Q: What is the target, and where does the binder sit?

A: It is translation initiation factor IF-2, possibly a single domain, from a marine sediment metagenome. A 73-residue minibinder lays its first helix across the target's strands and neighbouring loops. All structures and binding effects here are computed, with no experimental measurement behind them.

Q: The target sequence is: MGIRHYNIIYNLVDDVDKALKGMLEPSYVEVIDGRAEVRAIFSAGRKEKAAGVHVTEGKATRGVSTRLRRGEQVVVESVVSSLRRFKDNVKEVSAGYECGVVIEDFNEFQVGDILEFFRREKAS

The starting binder is: SNNANLSPGEEDEMIFRMKTLAFVMVTEAKRAGKSKRELRRLVDAEAAKDSRLEQRVFYAAIRMFVRHFYDNQ

This is the structural model for those sequences.
């Protein structure tokens, strides 16, 4: 029952702990601010890639959480570290427009990927 | 400041700025039915607004990226 069995038990204990804390604290819901489709991929420097996206619903917002979906799979959840439409950084970009997006610690975009921009709010 | 004095992080930001602007300009131009020639004239008009060296270098790079994106989108 090598290291894999140990890792499963360790994860189970952690999952139980999280569930107990959730029972004692307010629940949160995700509020989707918007969605965008990756249309181009380009280098944003030596180690970073940026996605050229078209915002399809709502708005893209700098500094919020983002989830990248590829088909039915969630590839990454992270934070929008940079958002540009013009020469300068912008706070948000509305549906119908294009922008460049950099995701913190993630570079593996593919054309057709879907970005969801979301925030967590307390459930009433 | 000029590109020779940029740190690696500043160079990365400049590349991101240039490629994003080119991507946006091409996408909007194609949506509006503008030809590659019309788009080039818009880029040249923007470049003409500021003769500083760093702006000339910036727009030289923009012209290259716009042509690439227009031809390959």
């Amino acid at each position: 029952m090598g290291i894999r069995h140990y890792n499963i038990i360790y994860n189970l204990v952690d999952d139980v702990d999280k569930a107990l804390k959730g029972m004692l604290e307010p629940s949160y819901v995700e509020v989707i601010d918007g969605r965008a489709e990756v249309r181009a991929i380009f280098s944003a420097g030596r180690k970073e890639k940026a996605a050229g996206v078209h915002v399809t619903e709502g708005k893209a917002t700098r500094g919020v959480s983002t989830r990248l979906r590829r088909g039915e799979q969630v590839v990454v959840e992270s934070v929008v570290s940079s958002l540009r439409r013009f020469k300068d950084n912008v706070k948000e970009v509305s549906a119908g427009y294009e922008c460049g997006v950099v995701i913190e610690d993630f570079n593996e975009f593919q054309v057709g990927d879907i970005l969801e921009f979301f925030r967590r709010e307390k459930a009433s | 400041s000029n590109n020779a004095n940029l740190s690696p992080g500043e160079e990365d930001e400049m590349i991101f700025r240039m490629k994003t602007l080119a991507f946006v300009m091409v996408t909007e131009a194609k949506r509006a039915g503008k030809s590659k020639r019309e788009l080039r004239r818009l880029v040249d008009a923007e470049a003409a607004k500021d003769s500083r060296l760093e702006q000339r270098v910036f727009y030289a790079a923009i012209r290259m990226f716009v042509r690439h994106f227009y031809d390959n989108q």

Each step mutates the reference, the best binder so far. What does E28R do?

A: Binder E28 forms a salt bridge with target R85 and lies near the like-charged target E98. The mutation is predicted to weaken binding. No reliable pose emerges, though repulsion from target R85 is a plausible cause.

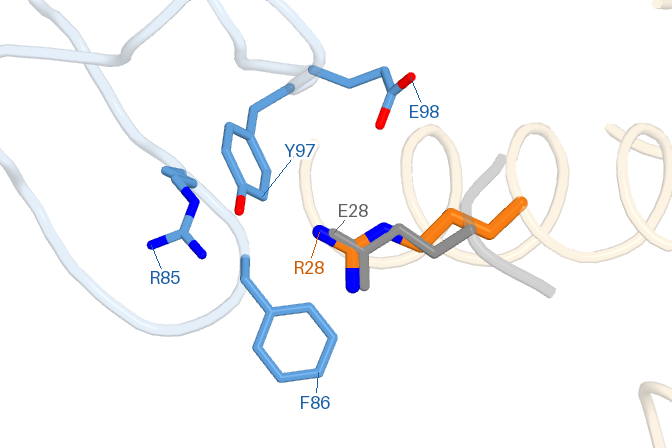
E28R is shown with the old side chain gray, the new one orange, and target R85, F86, Y97 and E98 blue. Each close-up shows one of several predicted models, with close polar atoms joined by dashes; the text goes by what most predictions agree on, which may be fewer bonds.

Q: What about R17W, F23I, T27E and Y59N together?

A: Binder R17 touches target R84 and K87, while binder Y59 hydrogen-bonds to that lysine. Binder F23 rests on target R39, A40, F42, G52, V53 and E98, and binder T27 also meets that glutamate. Predicted binding weakens. The pose is uncertain, and no single mutation can be blamed.

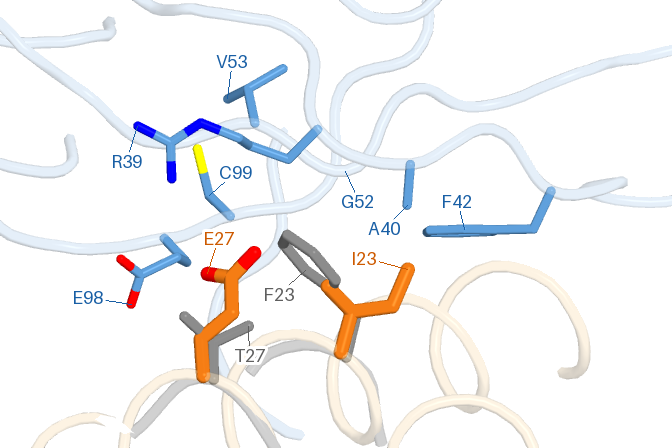
F23I and T27E are overlaid on the reference pose near target R39, F42 and E98.

Q: And R31K?

A: Binder R31 makes a salt bridge with target E98. Lysine keeps the charge, yet is predicted to weaken binding. Arginine's reach may matter, but there is no dependable pose to show it.

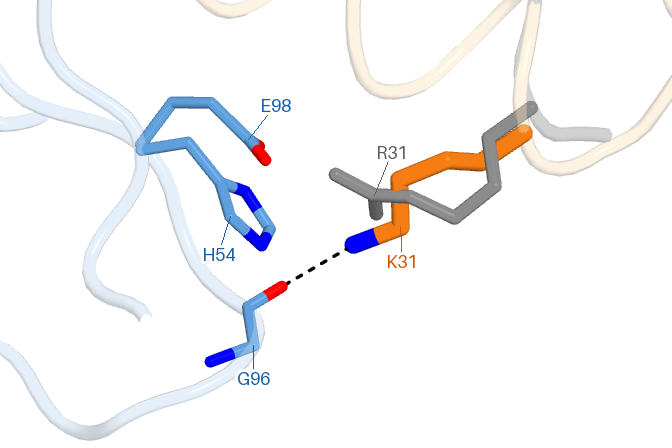
R31K appears beside target H54, G96 and E98.

Q: What happens with K19N?

A: Binder K19 lies against target F42 and hydrogen-bonds to target S43. This step is predicted to strengthen binding greatly and becomes the reference. Asparagine keeps the ring contact and bonds to the backbone of target S43. Binder D12 gains a salt bridge with target R46, and binder I15 reaches target S43 and G45. A shorter, neutral side chain may let the helix settle more snugly.

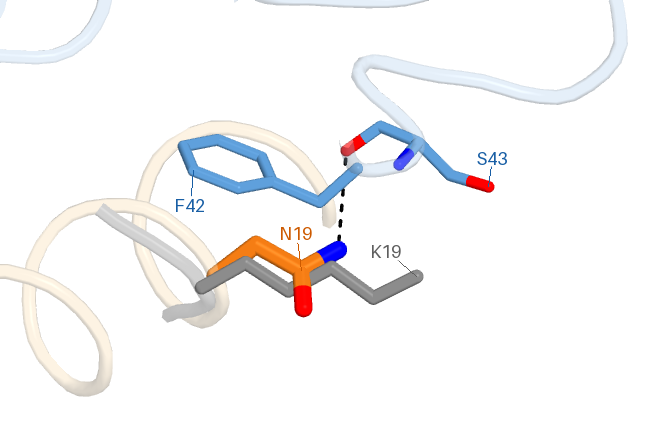
K19N is drawn with target F42 and S43.

Q: How does F16W fare?

A: Binder F16 nestles among target F42, A44, A50, S82, R84, G100 and V102. Tryptophan is predicted to weaken binding. It keeps those neighbours, adds target V101 and hydrogen-bonds to target S82, so the contacts alone do not explain the result. The larger ring may fit less comfortably.

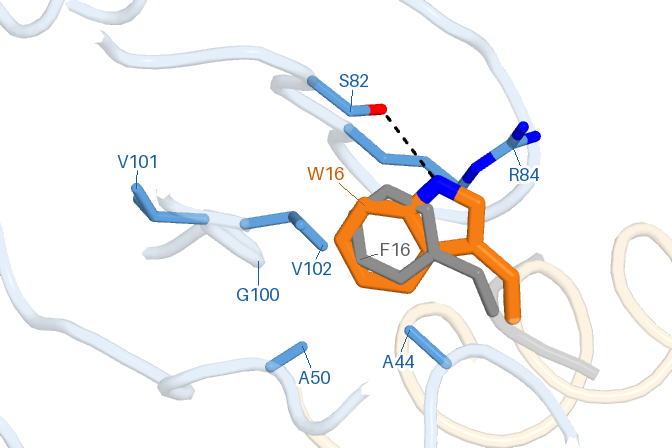
F16W is shown among target A50, S82, V101 and V102.

Q: What does E13A do?

A: Binder E13 forms a salt bridge with target R84. Predicted binding is about the same, so the reference stays. Alanine only grazes that arginine, and the bridge from binder D12 to target R46 also disappears, suggesting that neither pairing is essential.

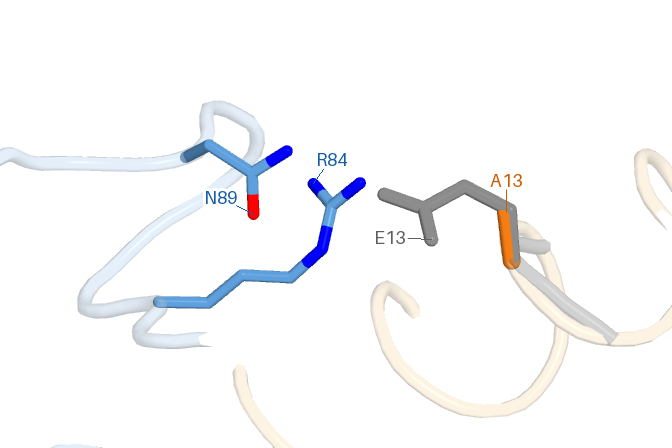
E13A appears with target R84 and N89.

Q: And F16Y?

A: Binder F16 occupies the pocket that includes target A50, S82 and G100. Adding a hydroxyl is predicted to weaken binding. Tyrosine hydrogen-bonds to target S82 and the backbone of target G100, while binder I15 loses touch with target A44 and G45. The new bonds may not repay the cost of taking a polar group out of water.

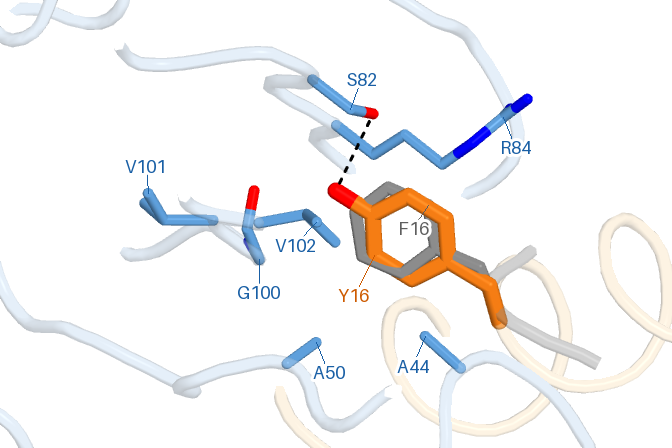
F16Y is drawn among target A50, S82, G100 and V102.

Q: What about E13D?

A: Binder E13 pairs with target R84, and shortening it leaves predicted binding essentially unchanged. Aspartate preserves the salt bridge, but since alanine does about as well, the position seems tolerant. The reference keeps glutamate.

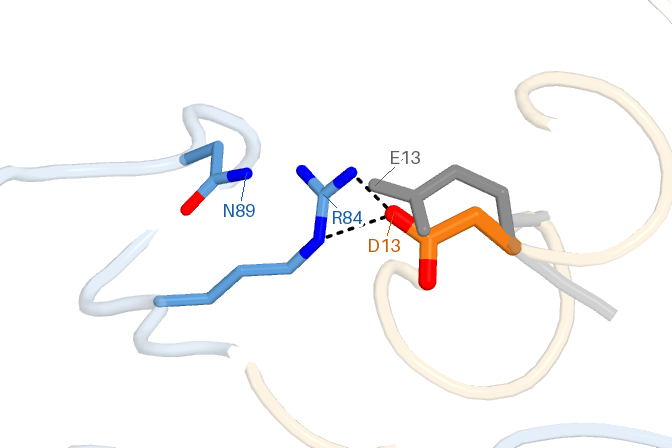
E13D is shown beside target R84 and N89.

Q: What comes of N19S?

A: Binder N19 touches target F42 and bonds to the backbone of target S43. Serine is predicted to strengthen binding substantially, giving a new reference. It keeps the ring contact but loses the hydrogen bond. Binder M18 now meets target K87, binder T20 meets target F42, and binder L21 forms a backbone hydrogen bond with target F86. The small side chain perhaps lets the helix reseat.

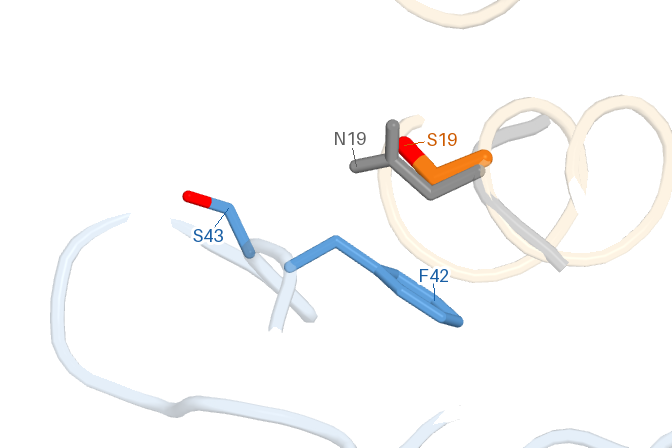
N19S appears next to target F42 and S43.

Q: How about S19N, V24M, T27V and E28Q together?

A: Binder S19 touches target F42, binder V24 touches target F86 and E98, binder T27 touches target E98, and binder E28 pairs with target R85. The set is predicted to strengthen binding and is carried forward as the reference.

Binder N19 regains its bond to target S43, binder M24 spans target R85, F86 and E98, binder V27 stays on target E98, and binder Q28 rests on target F86. The backbone bond from binder L21 is lost. Fuller packing and less negative charge near target E98 may help, but no mutation can be credited individually.

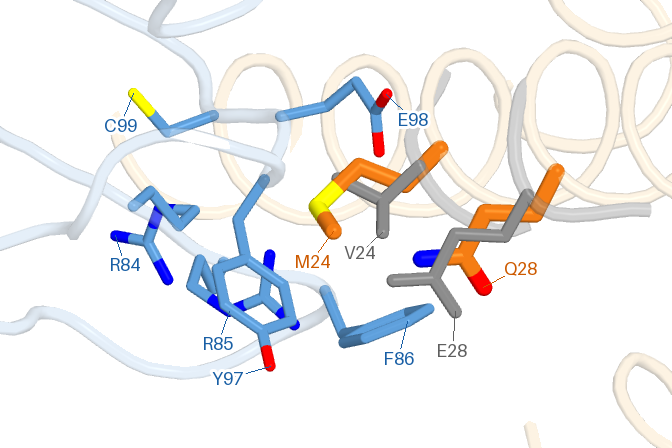
V24M and E28Q are drawn with target R85, F86 and E98.

Q: What does D12L do?

A: Binder D12 sits against target G45 and holds target R46 by a salt bridge and a hydrogen bond to its backbone. Weaker binding is predicted. Leucine retains only the glycine contact, so losing both polar links to this loop is the likely cost.

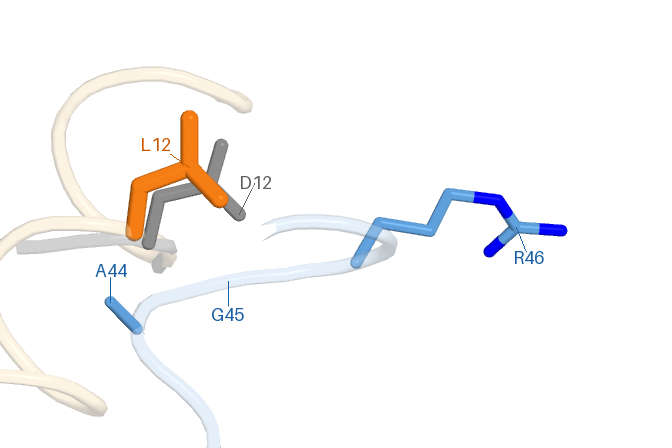
D12L is shown by target A44, G45 and R46.

Q: And M24R?

A: Binder M24 lies across target R85, F86 and E98. Arginine is predicted to weaken binding sharply. It reaches target Y97 and bonds to the backbone of target E98, but puts positive charge beside target R85. That repulsion probably outweighs the gains.

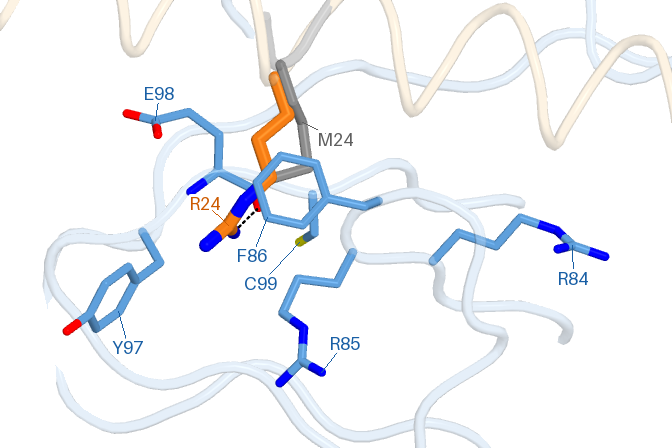
M24R appears among target R85, F86, Y97 and E98.

Q: How does R17Y fare?

A: Binder R17 leans on target R84 and K87. Predicted binding hardly moves, and the reference stands. Tyrosine touches the same pair, suggesting that the positive charge is dispensable.

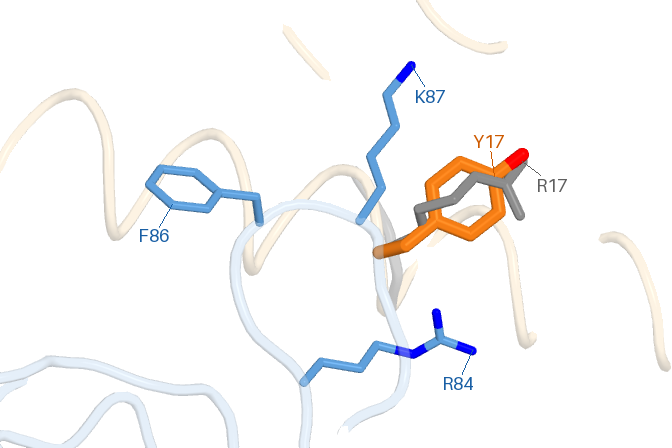
R17Y is drawn with target R84, F86 and K87.

Q: What about R17W alone?

A: It replaces the same arginine against target R84 and K87, and is predicted to weaken binding. Tryptophan keeps both contacts, but binder M18 parts from target K87. The bulkier ring may disturb the packing along this loop.

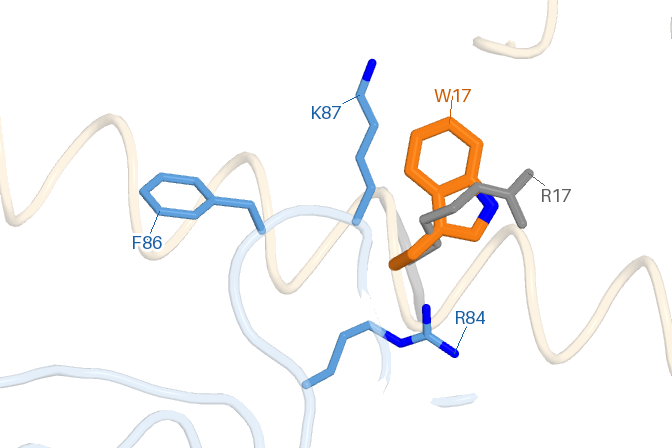
R17W is shown near target R84, F86 and K87.

Q: What happens with T20V?

A: Binder T20 contacts target F42 and R84. Computed binding stays about level, so the mutation is not kept. Valine also reaches target R85, F86 and G100, with no evident benefit. Its shape resembles threonine's, which may matter more than the hydroxyl.

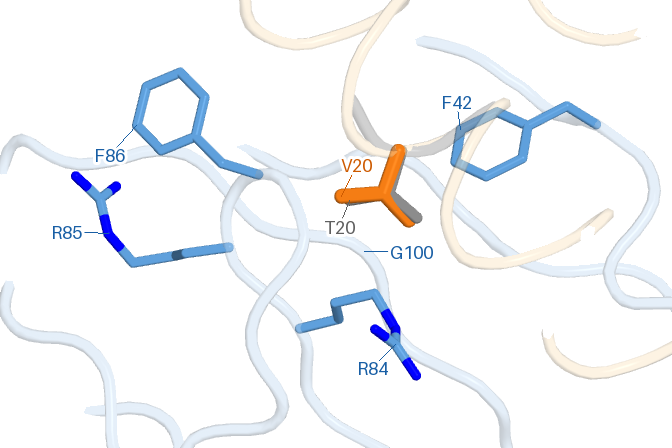
T20V appears with target F42, R84, R85, F86 and G100.

Q: And M24I?

A: Binder M24 covers target R85, F86 and E98. No real change in binding is predicted, and methionine stays. Isoleucine covers the same residues, so either hydrophobic side chain seems to serve.

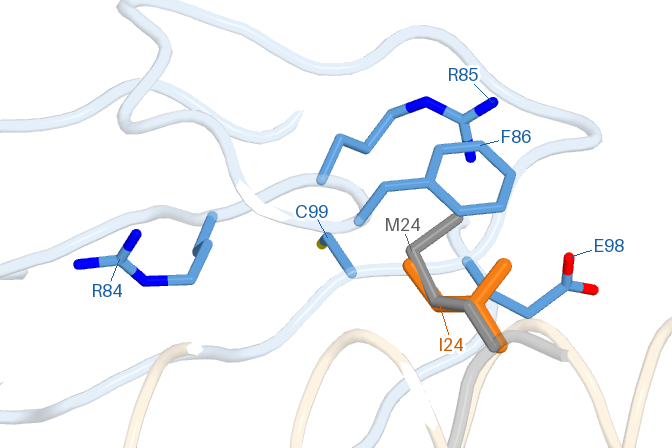
M24I is drawn beside target R85, F86 and E98.

Q: Which design is best overall?

A: The one carrying K19N, V24M, T27V and E28Q, which has a confidently modelled interface and is predicted to bind far more strongly than the start.

Its sequence is: SNNANLSPGEEDEMIFRMNTLAFMMVVQAKRAGKSKRELRRLVDAEAAKDSRLEQRVFYAAIRMFVRHFYDNQ

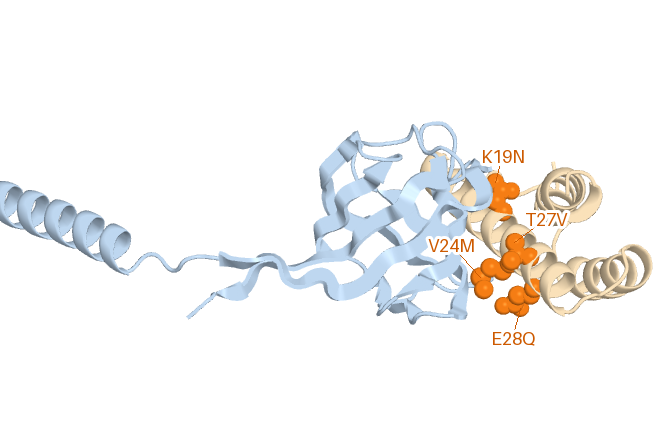
The final complex shows the target in pale blue and the binder in pale orange, with side chains that differ from the start as orange spheres.

Q: What does this target want from a binder?

A: The predictions favor a helix that sets binder F16 and F23 around target F42. Binder position 16 prefers phenylalanine to larger or more polar rings, while the case for F23 rests mainly on its contacts. At binder position 19 they favor a small, neutral residue. Serine beats asparagine in the direct comparison, although the best design carries asparagine.

Toward the ends of the interface, they favor binder D12 against target R46 and binder R31 against target E98. Binder position 24 suits methionine or isoleucine, with neutral residues at 27 and 28 supported only as part of a group. Binder positions 13 and 20 allow some variation, and 17 accepts tyrosine.

On the binder, the predictions argue against arginine at 24 or 28 near target R85, lysine at 19 or 31, leucine at 12, and tryptophan at 16 or 17.